# Mutating an antibody Fv against ycf53

A loop tryptophan flanked by a lysine and a leucine marked this site on ycf53, an uncharacterized protein from *Cyanidium caldarium*. All structures and binding effects here were computed, so they are plausible guesses rather than measurements.

Target: MNRIRFISLILNLDSCDSNIQEYSRLAYVHDLNKLMDENFVSLLLIILKLAKNSKRLQPTYHNVYLFNLLKSYALSEIDGYVLGHFSRGFVNTLMHYKNAQYETLESLLSANNFFEANKFTQQILLELAGEQSKQRNWMYFTDVHSINHQSVSDLNHLWELYSQGNFGFSIQKRIWISVNKNWKKFWKKIGWINSNSKWLKYPGEFMWAVNAPPGHLPLFNQLRGVYVLEFIFDYYL

Starting Fv: VH: QVQLVQSGAEVKKPGASVKVSCETSGYTFTWYGISWVRQAPGHGLEWMGWISATFGETNYAQKLQGRVTMTTDTSTSTAYMELRSLRSDDTAVYYCARDFWLSENDFDYWGQGTLVTVSS VL: DIQMTQSPSSVSASVGDRVTITCRASQGISSYLAWFQHKPGKAPKLLIYSASSLQSGVPSRFSGSGSGTDFTLTISSLQPEDFATYYCQQFKRYPLTFGQGTRLEIK

Numbering ran sequentially along each chain. The prefixes H: and L: denote the binder's heavy and light chains, and unprefixed residues belong to the target. Each variant was built on, and compared with, the best design so far, called the template.

## H:F100E

H:Phe100, in CDR-H3, lay against Asn221 and Arg224. Variant H:F100E was predicted to be affinity-preserving, and the template stayed. The glutamate formed a salt bridge with Arg224, which perhaps only repaid the lost packing.

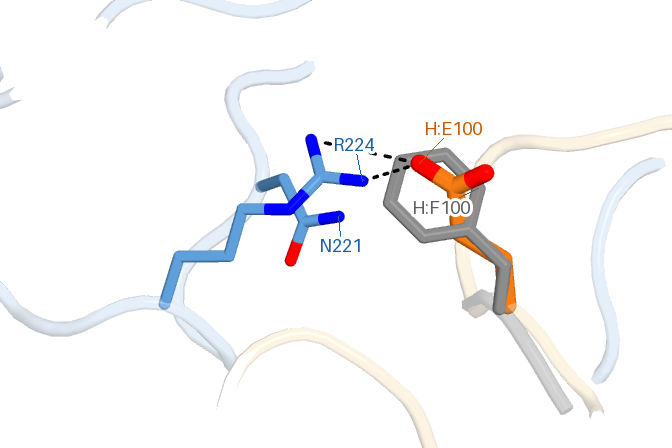
H:F100E beside Asn221 and Arg224, with the old side chain gray, the new one orange and target residues blue. Each close-up shows one of several predicted models, with close polar atoms joined by dashes; some don't hold up in repeat predictions, and the text doesn't count them.

## H:E57W

H:Glu57, in CDR-H2, rested on Trp199. The computed verdict on H:E57W was inconsequential, and it was set aside. The indole also reached Trp187, Gln222, Leu223 and Gly225, but H:Phe55 lost Trp187, suggesting that contacts were largely redistributed.

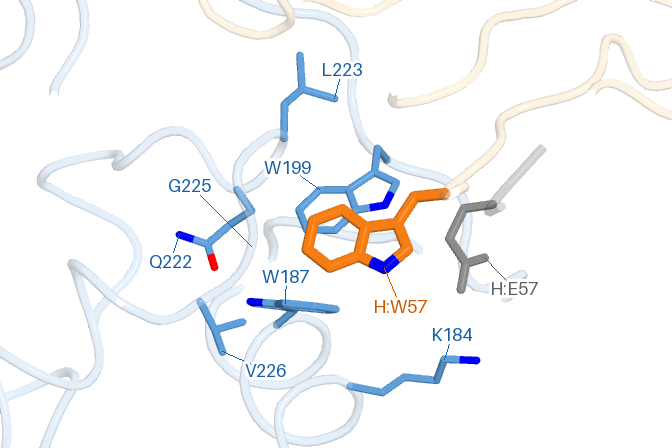
H:E57W among Trp187, Trp199, Gln222, Leu223 and Gly225.

## H:E57D

H:E57D shortened the same acid on Trp199 by one carbon. This binder was a stronger predicted hit than the template and replaced it. The aspartate kept the packing and added a hydrogen bond to Trp199, probably because the shorter chain positioned its carboxylate better.

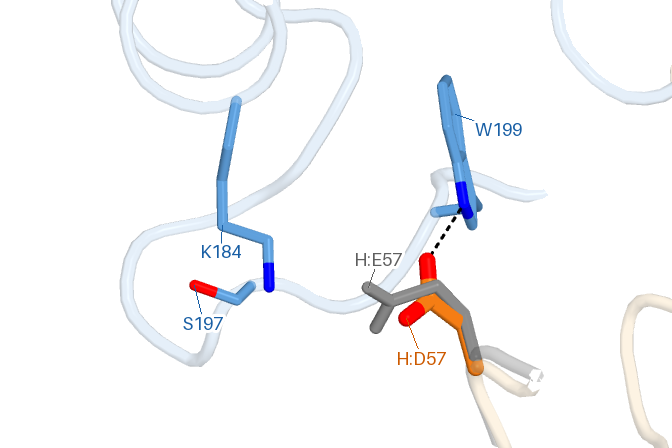
H:E57D near Lys184, Ser197 and Trp199.

## H:E104Q

H:Glu104, in CDR-H3, formed a salt bridge with Lys119. The H:E104Q change hurt predicted binding severely and was discarded. The complex could not be modelled reliably, so new contacts were unknown. Glutamine has nearly the same shape, which pointed to the lost charge as the cause.

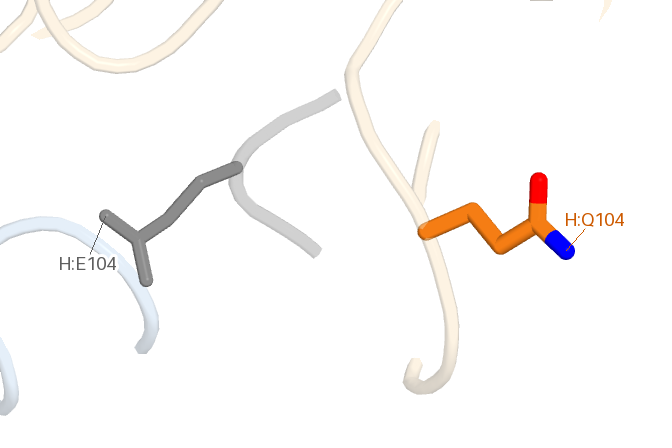
H:E104Q, with the old binder overlaid on the new pose and no target residue near enough to draw.

## H:W101Y/L:R93Y

H:Trp101, in CDR-H3, sat among Trp192, Trp199, Phe206, Asn221 and Leu223 and hydrogen-bonded to the Leu200 backbone. L:Arg93, in CDR-L3, touched Glu205. With both changed to tyrosine, binding was expected to be compromised, so the template stood.

H:Tyr101 kept the hydrogen bond but lost Trp192 and Phe206, while L:Tyr93 still touched Glu205. The salt bridge from H:Asp106 to Lys201 also disappeared. The smaller ring may have underfilled the pocket, although neither mutation was tested alone.

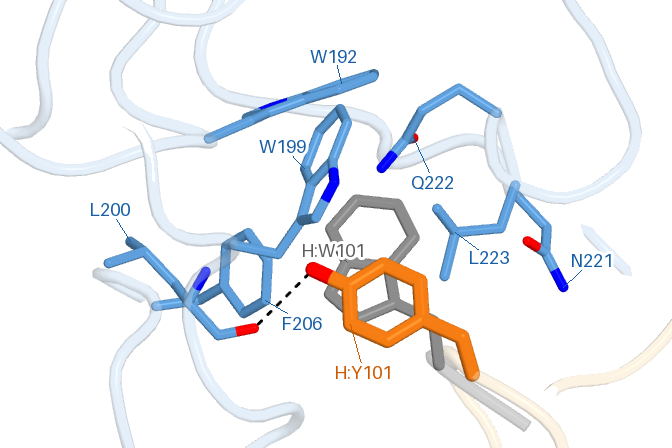
H:W101Y among Trp192, Trp199, Leu200, Phe206, Asn221 and Leu223.

## L:Y32W/L:F91Y

L:Tyr32, in CDR-L1, covered Pro203 and Gly204, and L:Phe91, in CDR-L3, also met Pro203. The L:Y32W/L:F91Y variant was a keeper, predicted to bind better, and became the template. The new rings touched the same residues, so the contacts did not explain the gain.

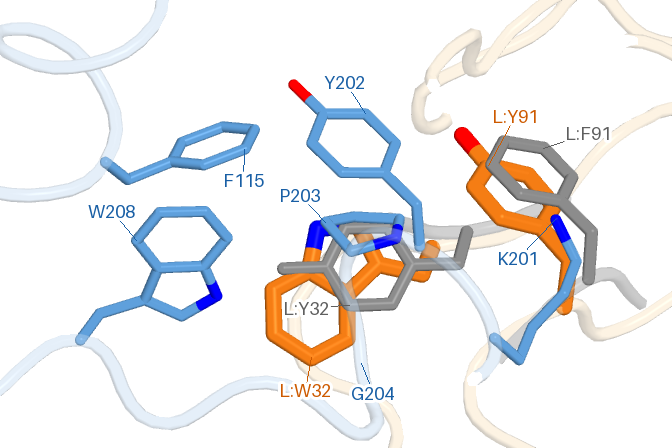
L:Y32W/L:F91Y near Phe115, Pro203 and Gly204.

## H:W31L

H:Trp31, in CDR-H1, leaned on Trp138 and Arg224. Variant H:W31L was modelled as affinity-preserving and was not retained. Leucine kept both partners and hydrogen-bonded to Arg224 through its own backbone, so the large ring seemed dispensable.

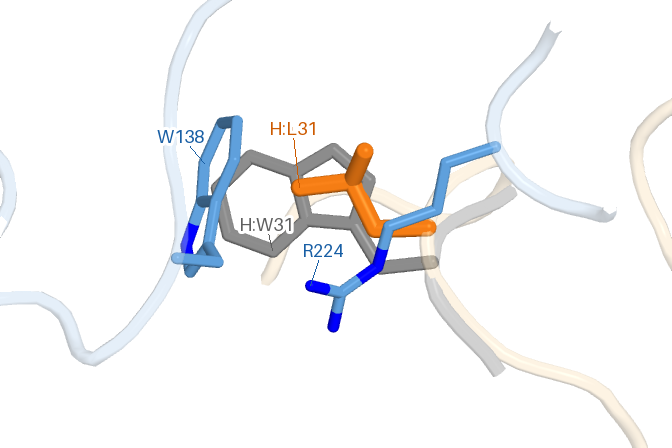
H:W31L beside Trp138 and Arg224.

## H:W31N/L:Y91T

Small polar residues replaced H:Trp31, on Trp138 and Arg224, and L:Tyr91, on Pro203. The pair was computed to be inconsequential, leaving the template unchanged. H:Asn31 lost Trp138 but hydrogen-bonded to Arg224, while L:Thr91 only grazed Lys201, Tyr202 and Gly204. A gain and a loss may have cancelled.

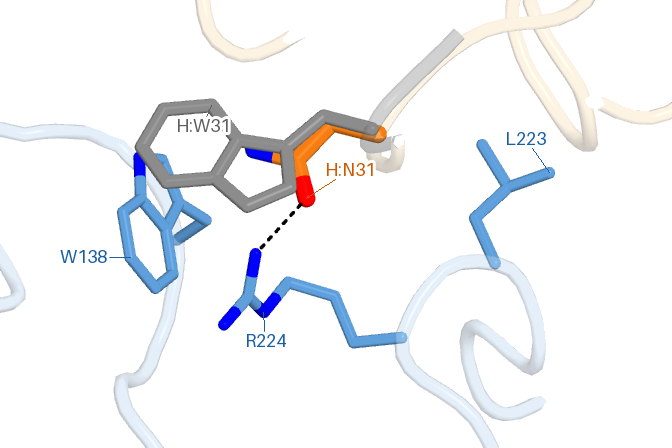
H:W31N near Trp138, Leu223 and Arg224.

## H:W31S/H:F100E

H:Trp31 and H:Phe100 both touched Arg224, and the former also met Trp138. The binder with H:W31S/H:F100E was a stronger predicted hit and became the template.

H:Ser31 kept both partners and hydrogen-bonded to Arg224 through its backbone, while H:Glu100 lay against that arginine and formed a salt bridge with it. H:F100E alone had been neutral on an earlier template, so the serine may have helped, either directly or by making room for the ion pair.

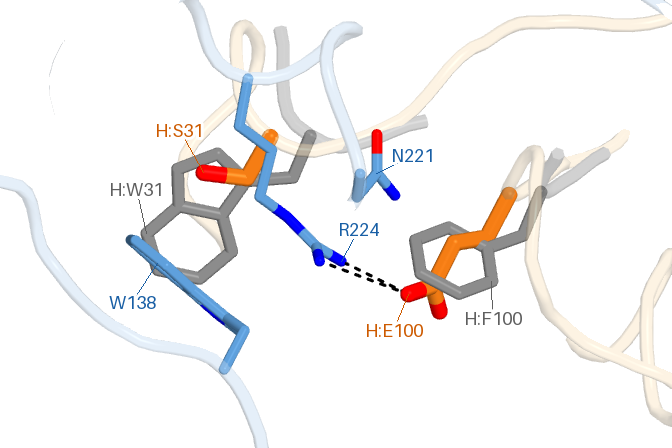
H:W31S/H:F100E with Trp138, Asn221 and Arg224.

## H:Y32M/H:T54F

H:Tyr32, in CDR-H1, brushed Trp138 and Arg224, and H:Thr54, in CDR-H2, hydrogen-bonded to the Leu223 backbone. The H:Y32M/H:T54F change was neutral for predicted binding and was not kept. H:Met32 found no lasting partner. H:Phe54 covered Leu223, Arg224 and Gly225, possibly an even trade for the hydrogen bond.

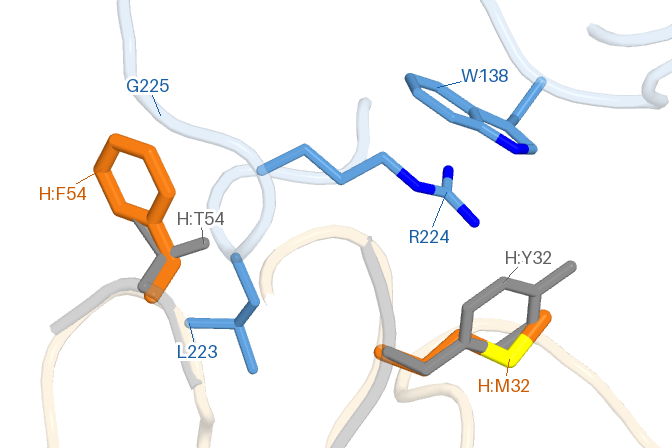
H:Y32M/H:T54F near Trp138, Leu223, Arg224 and Gly225.

## H:T54F/H:S103F

Phenylalanines replaced H:Thr54, bonded to Leu223, and H:Ser103, which skimmed Lys201 and Tyr202 from CDR-H3. Binding was expected to be essentially untouched, and the template remained. H:Phe54 again traded its predecessor's hydrogen bond for packing, while H:Phe103 only glanced off Gln122, Asn137 and Tyr202, probably too lightly to matter.

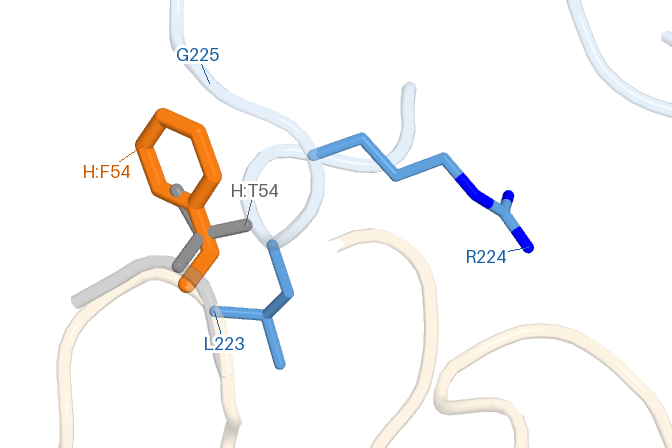
H:T54F against Leu223, Arg224 and Gly225.

## H:T54Y/L:K92N

H:Thr54 still held the Leu223 backbone, and L:Lys92, in CDR-L3, made faint contact with Lys201, Gly204 and Glu205. The H:T54Y/L:K92N variant was predicted to bind better and was kept as the template.

H:Tyr54 covered the same residues as phenylalanine had. L:Asn92 made a backbone-to-backbone hydrogen bond with Glu205, as lysine had in the starting design, and L:Trp32 shifted from Gly204 to Phe115. The tyrosine hydroxyl, the light-chain adjustment or both could have been responsible.

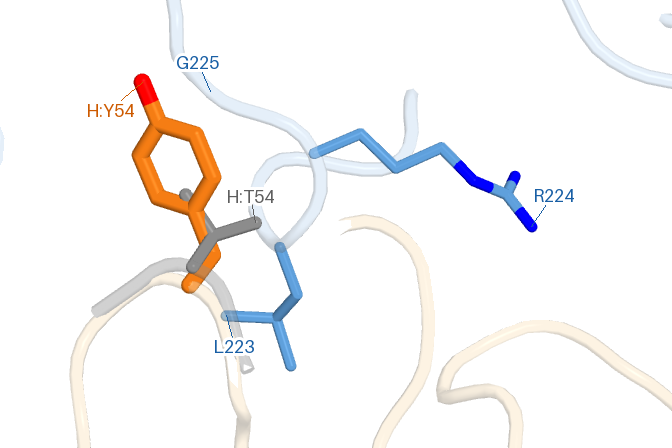
H:T54Y against Leu223, Arg224 and Gly225.

## H:L102Q/H:E104M

H:Leu102, in CDR-H3, nestled among Tyr202, Phe206, Leu219, Phe220 and Asn221, while H:Glu104 paired with Lys119. Variant H:L102Q/H:E104M was predicted to be affinity-lowering and was dropped.

H:Gln102 hydrogen-bonded to the Asn221 backbone but lost both phenylalanines. H:Met104 touched Phe115, Tyr202 and Pro203 without a salt bridge. Either a polar amide in a hydrophobic pocket or the missing charge could have been costly.

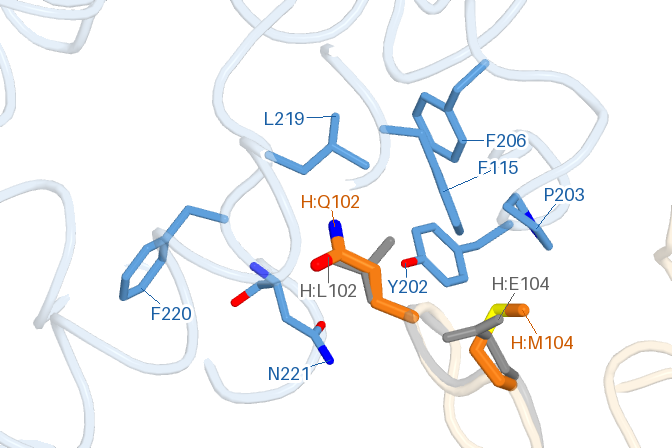
H:L102Q/H:E104M among Phe115, Tyr202, Phe206, Phe220 and Asn221.

## H:W101M

H:W101M replaced the indole that occupied the aromatic pocket and bonded to Leu200. The computed verdict was detrimental, and the template stayed. Methionine reached Gln222 and bonded to Asn221 through its backbone, but lost Trp192, Phe206 and the Leu200 bond. As with tyrosine, incomplete filling was a likely cause.

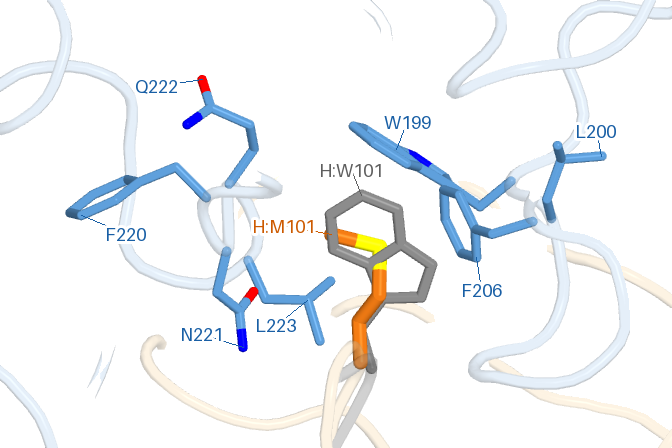
H:W101M among Trp199, Leu200, Phe206, Asn221 and Gln222.

## The final design

The best design carried H:W31S/H:T54Y/H:E57D/H:F100E and L:Y32W/L:F91Y/L:K92N. It was predicted to bind far better than the start, with a confidently modelled interface.

Final Fv: VH: QVQLVQSGAEVKKPGASVKVSCETSGYTFTSYGISWVRQAPGHGLEWMGWISAYFGDTNYAQKLQGRVTMTTDTSTSTAYMELRSLRSDDTAVYYCARDEWLSENDFDYWGQGTLVTVSS VL: DIQMTQSPSSVSASVGDRVTITCRASQGISSWLAWFQHKPGKAPKLLIYSASSLQSGVPSRFSGSGSGTDFTLTISSLQPEDFATYYCQQYNRYPLTFGQGTRLEIK

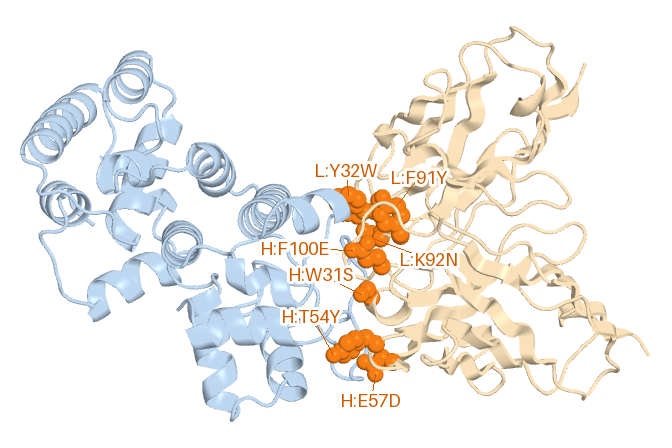
The final complex, with the target pale blue, the binder pale orange and side chains that differ from the start as orange spheres.

## What the predictions favored

The predictions favored an interface centered on CDR-H3, with H:Trp101 and H:Leu102 filling hydrophobic pockets around Phe206. Acids met the surrounding positive charges: H:Glu104 paired with Lys119, H:Glu100 with Arg224, and the untested H:Asp106 with Lys201.

Around that core, they favored a short acid, H:Asp57, against Trp199. The other gains came in pairs: the aromatic L:Trp32 and L:Tyr91 on Pro203, the small H:Ser31 with H:Glu100 at Arg224, and H:Tyr54 over Leu223 to Gly225 with L:Asn92 beside Glu205.

The changes to avoid were neutralizing H:Glu104, shrinking H:Trp101 and, less certainly, making H:Leu102 polar. Extra bulk alone, as in H:E57W, brought no predicted benefit.